Mutating an antibody Fv against Cas2

The target is the CRISPR-associated endoribonuclease Cas2 from Methylococcaceae: MSHSKTYLICYDIRDPKRLRRVHRVTRDFATQVQFSVFEAALKQAELDELVSQLRDLIDPEVDCIGFYSLTPECQKIQLGKSAALNGLILV

The starting Fv, with each chain numbered sequentially: VH: QVQLQQSAAELARPGASVKMSCKASGYTFTSYHMHWIKQRPGQGLEWIGYIFPFTGRTEYNQKFRDKTTLTADKSSSTAYMQLSSLTSEDSAVYYCARIDSYIDAFEYWGQGTLVTVSA VL: QAVVTQESALTTSPGETVTLTCRSSTGAFTLFDDANWVQEKPDHLFTGLIGGDGERVPGVPARFSGSLIGDKAALTITGAQTEDEAIYFCALRSGVSFVFGGGTKLTVL

Backbone model:
């Protein structure tokens, strides 16, 4: 049985076209929090698919993408305007 | 070849619900968003929302959030849209359309399902 | 939400270049905004033409091109043909949502 874990997904993509493509793919799986930061509840198979698709899009010599597992107890503090496009808003 | 086959026209009374289908073939159903679009006779298009069958995630236009429910059945490669509490404003043609996230385009459209709400 | 405005109708002739526009009420596009163009032919036949970054959907004739300039998205048909007579909708992406314009009826005479 597979269960979801919460991930923070952050990236720094050096080319504007690759950046837009990474953004489009990531938003399929995740909720945008900032321009290059997403939060997702993913099962392992969904994470593996997202990683596979993003690996095919980046230039590993200059781009980076990080996936960080969040515990249910993690504290979240957000200041300023939120890009909570899927309804998650923290203050 | 990609095909989106939608269910037959519906005739319904005010206050009822209808559930229409969009059966996908010719591609991996779970790999693409399925969007739904409304077109009233002689009018433009309104985006309703989407479902991503791989994850089951949905997003709705705020206008339609209390009106619509989007679901998908992976085993039959079929997306569904249910409209509840029908009014005459819901009389329209409803389309499913596949989006490709790589190029972010509405590539393929179903033929539409006509819903007519009359007393 | 945003209001998306298109010309209601345009007329062109075979062989001419015509540009259809699509404008957002929210102002200039950001890096992550995209414009889609779709064509409706008689009997509710919808076909996608242009996606993000002005990319043509595979199989779409090269005479169709898309661009974003300021607060406008544009669809240009270079060398219009009689079969291009149709209604053209733009859809502007805002986050996870799309907003469609009212559609432009293109007549090719």

Every structure and binding effect described here is predicted, and none is measured.

The first trial is VH D104Y + VL D53S + VL E55L. All three original residues form salt bridges with the target: VH D104 with R27, VL D53 with R20 and R24, and VL E55 with K17 and R21. The variant ranks far worse than the start, which remains the incumbent, or best design so far. The model cannot place it reliably, probably because neutral side chains no longer complement this basic surface.

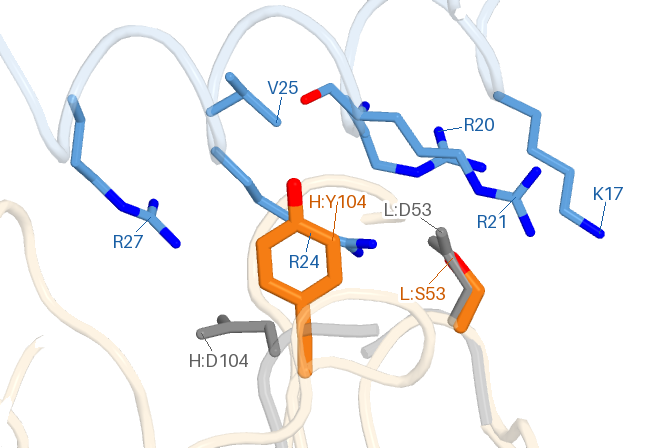
VL D53S and VH D104Y laid onto the earlier pose near target R20, R24 and R27, with old side chains gray, new ones orange and target residues blue. Each close-up shows one of several predicted models, with close polar atoms joined by dashes; the text counts only contacts that most of the models share.

Next comes VH H33R + VL D53Y. The histidine hydrogen-bonds to target D28, while the aspartate pairs with target R20 and R24. This combination underperforms badly in silico. No dependable pose emerges, though lost negative charge and added bulk are both plausible causes.

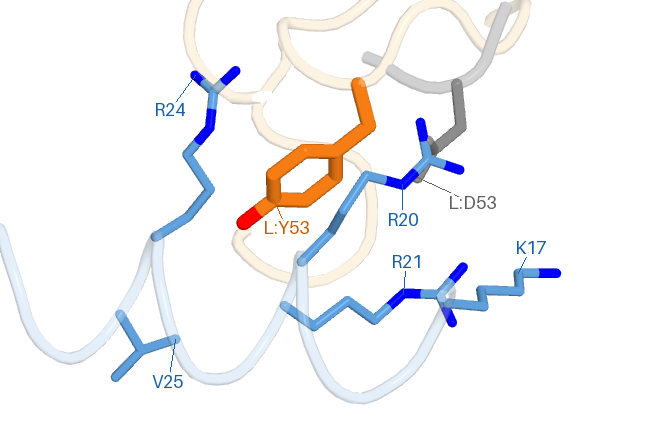
VL D53Y beside target R20, R21 and R24.

Trial 3 combines VH S101F + VL D34S + VL G95L. VH S101 hydrogen-bonds to target D28, VL D34 pairs with target R24, and VL G95 grazes target R27. By the model, the result is far less likely to bind. Its placement is uncertain. Phenylalanine cannot supply serine's hydrogen bond, which may matter, but the mutations cannot be judged separately.

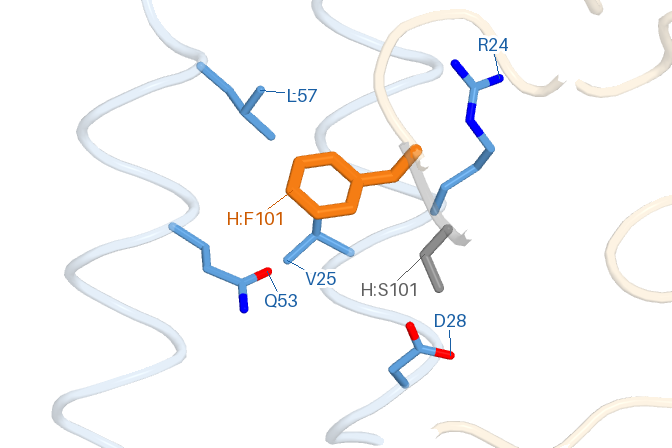
VH S101F with target R24, V25 and D28.

In trial 4, VH Y102A + VL F32Y changes two aromatic residues. VH Y102 lies against target R21 and L57, hydrogen-bonds to that arginine, and has a backbone hydrogen bond with target R24. VL F32 rests on target H23 and F35. The variant ranks worse. VH A102 keeps only the backbone bond, while VL Y32 adds hydrogen bonds and reaches target I89. Nearby salt bridges rearrange, and VL L31 and D53 stop packing against target R20. The new contacts apparently fail to repay the losses.

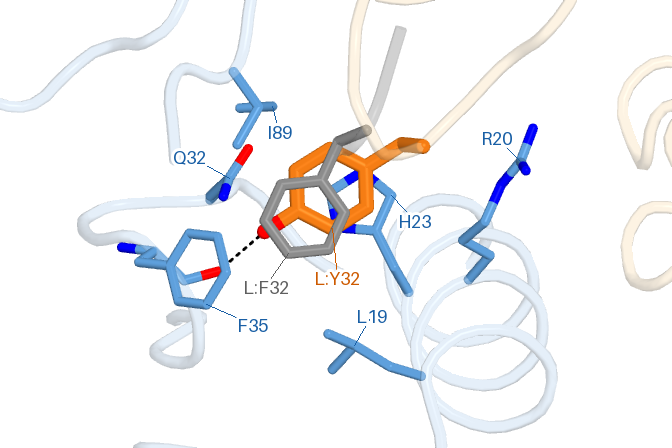
VL F32Y among target R20, H23, F35 and I89.

Trial 5 tries VH F52M + VL D53Q + VL R93D. VH F52 covers target D28 and F29, VL D53 pairs with target R20 and R24, and VL R93 sits against the similarly charged target R27. The design ranks far below the incumbent and has no trustworthy pose. Reversing the charge at VL 93 looks sensible, but any benefit may be swamped by losing the aromatic ring or the aspartate.

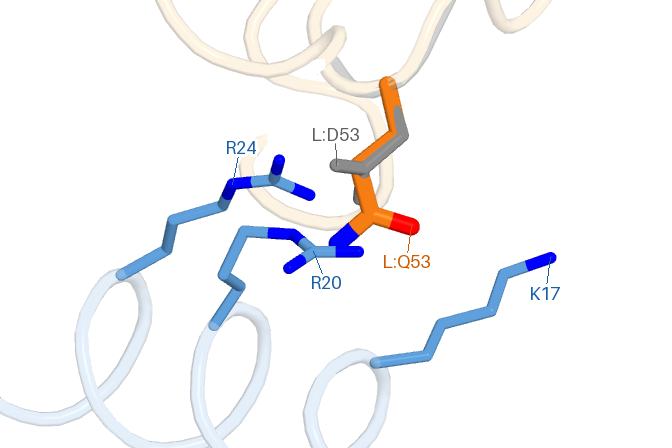
VL D53Q laid onto the earlier pose, near target K17, R20 and R24.

Trial 6 is VH Y102A + VH D104E + VL D34S. It alters the tyrosine lying on target R21 and L57, and the aspartates paired with target R27 and R24, respectively. This design outperforms the start in silico and becomes the incumbent.

VH A102 still touches target R21 and L57 and keeps its backbone bond. VH E104 now forms a salt bridge with target R24, which VL S34 only brushes, and VH R57 and S101 gain hydrogen bonds to the target backbone. The longer glutamate may take over the job of VL D34. Both VH Y102A and VL D34S appear in earlier losing variants, so the accompanying mutations seem to matter.

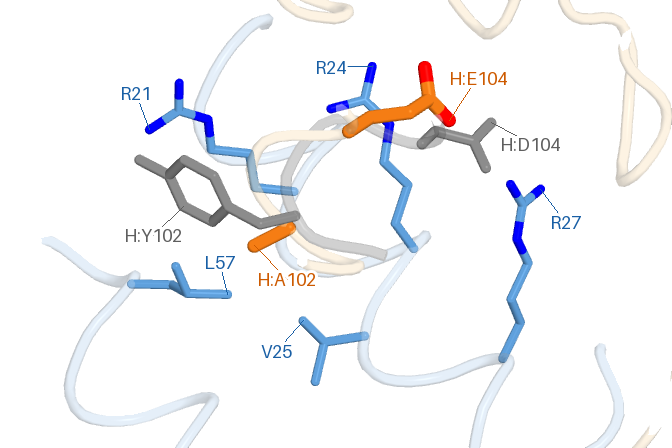
VH Y102A and VH D104E with target R21, R24, R27 and L57.

Trial 7 introduces VH H33Y + VH A102P + VL D53E. VH H33 hydrogen-bonds to target D28, VH A102 has its backbone bond with target R24, and VL D53 now pairs with target R20, R21 and R24. The model rates the variant much less likely to bind. Without a reliable pose the cause is unclear, although proline restricts the backbone and removes its amide hydrogen, which could upset this loop.

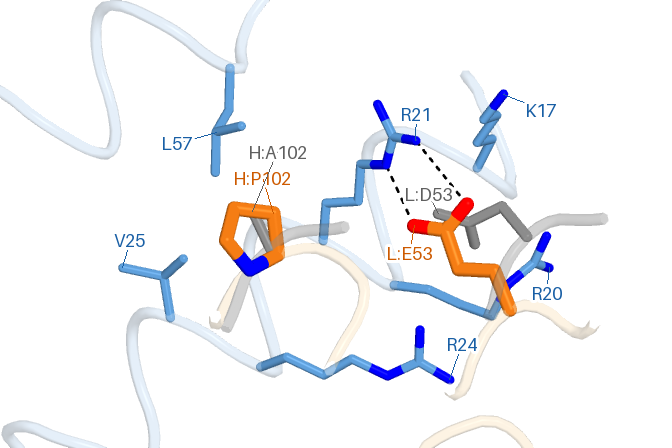
VH A102P and VL D53E near target R20, R21, R24 and L57.

In trial 8, the mutations are VH H33Y + VH Y50S + VL S34R. The histidine bonds to target D28, the tyrosine skims that same residue, and the serine lightly contacts target R24. The ranking falls sharply, and the model finds no convincing arrangement. An arginine facing target R24 could be repelled, and tyrosine may be too bulky at VH 33.

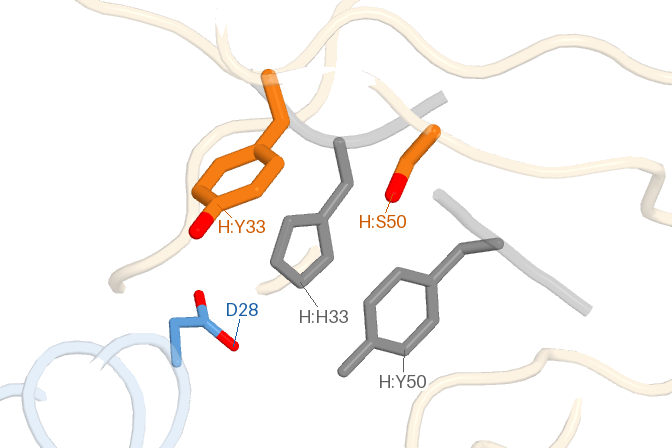
VH H33Y and VH Y50S around target D28.

Trial 9 makes VH T55I + VL L31I + VL G95L. VH T55 leans on target F29, VL L31 has glancing contacts around target L19 and R20, and VL G95 has a backbone hydrogen bond with target R27. The variant ranks about level, so the incumbent stays. VH I55 adds contact with target E46, VL I31 remains peripheral, and VL L95 keeps the backbone bond. Such modest differences are consistent with a tie.

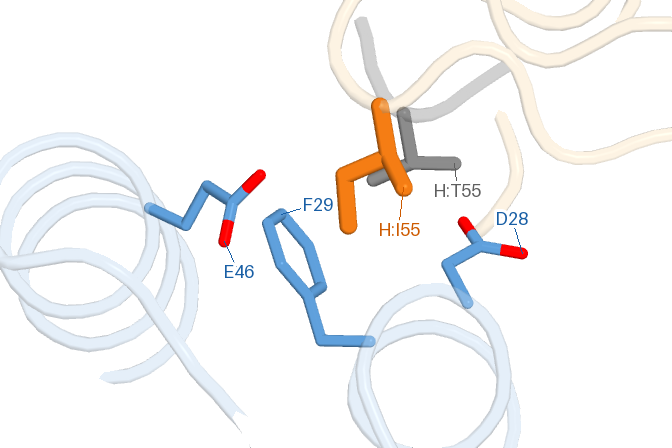
VH T55I next to target D28, F29 and E46.

Trial 10 brings VH H33E + VH R57K + VL F32D. VH H33 bonds to target D28, VH R57 bonds to the backbone of target R27 and A30, and VL F32 nestles against target L19, R20, H23 and F35. The design ranks better and takes over as incumbent.

VH K57 keeps the bond to target R27 and settles against target D28. Hydrogen bonds appear from VH Y50 to target D28, from VH T55 to that residue's backbone, and from VH S31 to target E49. This network may outweigh two apparent costs: VH E33 puts a negative charge beside target D28, and VL D32 has no lasting contact.

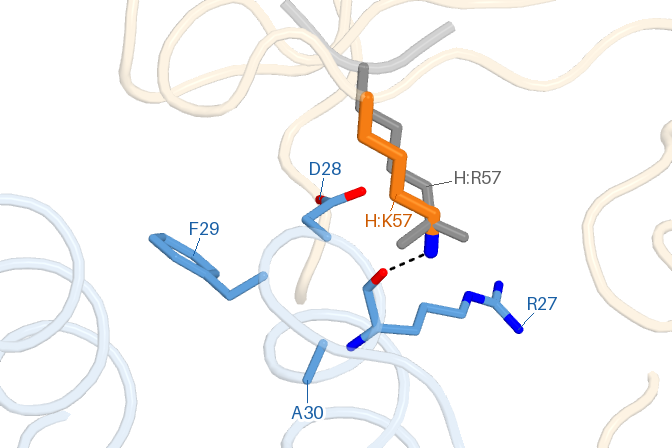
VH R57K with target R27, D28, F29 and A30.

Trial 11 tests VH S31Q + VH A102E + VH E104Q. The serine bonds to target E49, the alanine contacts target R21, R24 and L57, and the glutamate pairs with target R24 and R27. In silico, the variant underperforms by a wide margin. VH Q31 preserves its hydrogen bond, but VH Q104 makes no salt bridges, and VH E102 has only a backbone bond with target R21. VH S101 also loses target V25 and D28, suggesting that moving the charge along this loop unseats it.

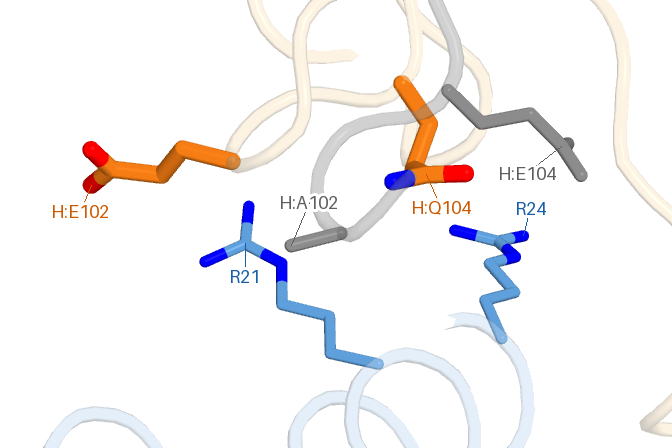
VH A102E and VH E104Q near target R21 and R24, with the old binder laid onto the new pose.

Trial 12 is VH A102S + VL S34W + VL D53E. VH A102 rests on target R21 and L57, VL S34 brushes target R24, and VL D53 pairs with target R20, R21 and R24. This one ranks far worse. Of those salt bridges, VL E53 retains only the one to target R20, and VL W34 finds no stable partner. VH S102 loses the alanine's packing, VH S101 loses target V25 and D28, and VH E104 loses its bridge to target R27. Charge is unchanged, so poor fit is the likelier problem.

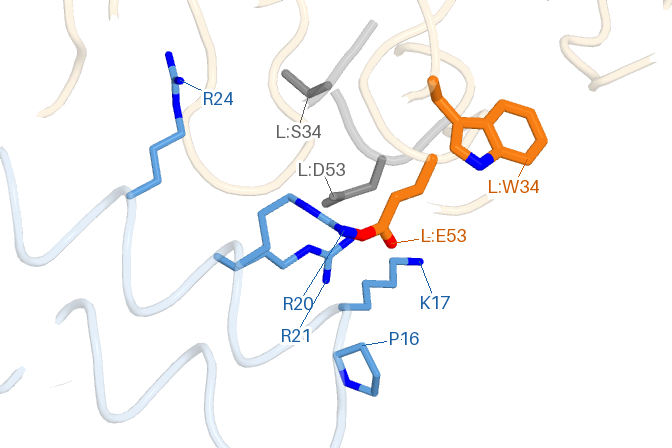
VL D53E and VL S34W beside target K17, R20, R21 and R24.

Trial 13 applies VH Y50R + VL E55Q + VL G95Y. VH Y50 hydrogen-bonds to target D28, VL E55 pairs with target K17 and R21, and VL G95 has its backbone bond with target R27. Binding becomes far less likely, by the model. VH R50 lands near the positive target R27, VL Q55 manages only a hydrogen bond to target R21, and VL Y95 meets target L85, N86 and I89. The added packing probably cannot offset the poorer electrostatics.

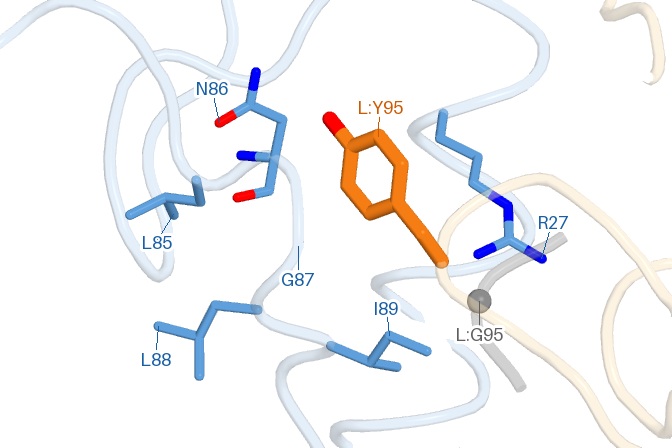
VL G95Y with target R27, L85, N86 and I89.

In trial 14, VH F54L + VL F29V replaces two phenylalanines. The first touches target A45, E46 and E49, while the second has no consistent target contact. The variant outperforms the incumbent in silico and replaces it. VH L54 reaches target F29 while keeping target E46 and E49, and VL V29 stays out of contact. VL S34 gains a hydrogen bond to target R24 as VL G95 loses its bond to target R27. Leucine may fit better against the target's aromatic ring, though its effect is not isolated.

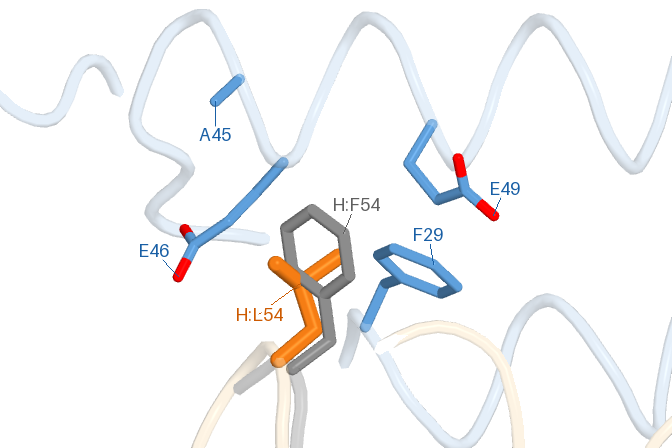
VH F54L among target F29, A45, E46 and E49.

Trial 15 combines VH I99V + VH D100P + VL V96D. Neither VH residue contacts the target persistently, and VL V96 just grazes target G87. The design ranks better, and the mutations are kept. None of the new residues holds a target contact, so contacts do not explain the gain. Proline might help stiffen the VH loop in a useful shape.

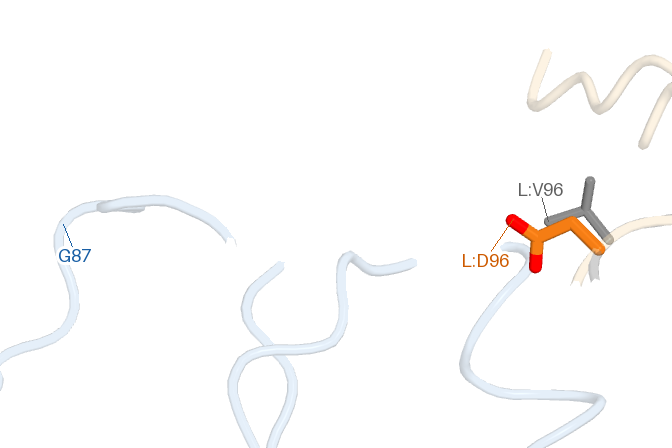
VL V96D and target G87.

This last incumbent is the best design overall and ranks far better than the start, with a confidently predicted interface. It carries H33E + F54L + R57K + I99V + D100P + Y102A + D104E in VH, and F29V + F32D + D34S + V96D in VL.

Its sequence: VH: QVQLQQSAAELARPGASVKMSCKASGYTFTSYEMHWIKQRPGQGLEWIGYIFPLTGKTEYNQKFRDKTTLTADKSSSTAYMQLSSLTSEDSAVYYCARVPSAIEAFEYWGQGTLVTVSA VL: QAVVTQESALTTSPGETVTLTCRSSTGAVTLDDSANWVQEKPDHLFTGLIGGDGERVPGVPARFSGSLIGDKAALTITGAQTEDEAIYFCALRSGDSFVFGGGTKLTVL

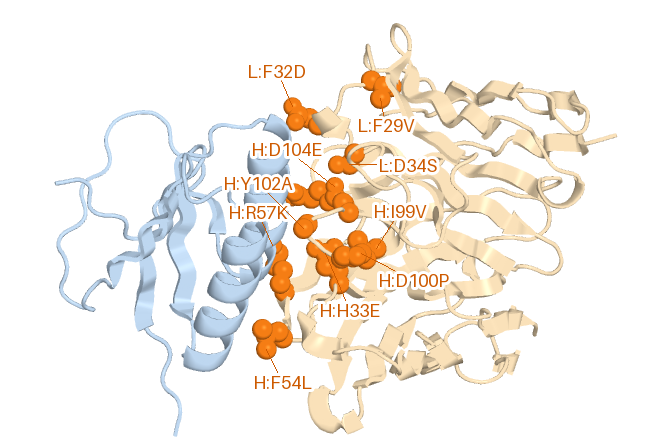
The final complex, with the target pale blue, the binder pale orange and side chains that differ from the start as orange spheres.

Against this target, the predictions favor well-placed acids facing the basic helix: aspartate at VL 53 for target R20, R21 and R24, glutamate at VL 55 for target K17 and R21, and glutamate at VH 104 for target R24 and R27. Around target D28, they favor hydrogen-bonding hydroxyls at VH Y50, T55 and S101, with VH K57 alongside. Hydrophobic VH F52 and L54 cover target F29, and VH S31 bonds to target E49. Small residues suit the positions beside target R24, with alanine at VH 102 and serine at VL 34.

The predictions disfavor neutralizing those key acids, or even lengthening VL D53 to glutamate. They also argue against arginine at VH 33, VH 50 or VL 34, large aromatics at VH 33, VH 101 or VL 34, and proline, glutamate or serine at VH 102. Because every trial changes several residues, these preferences are inferred from combinations.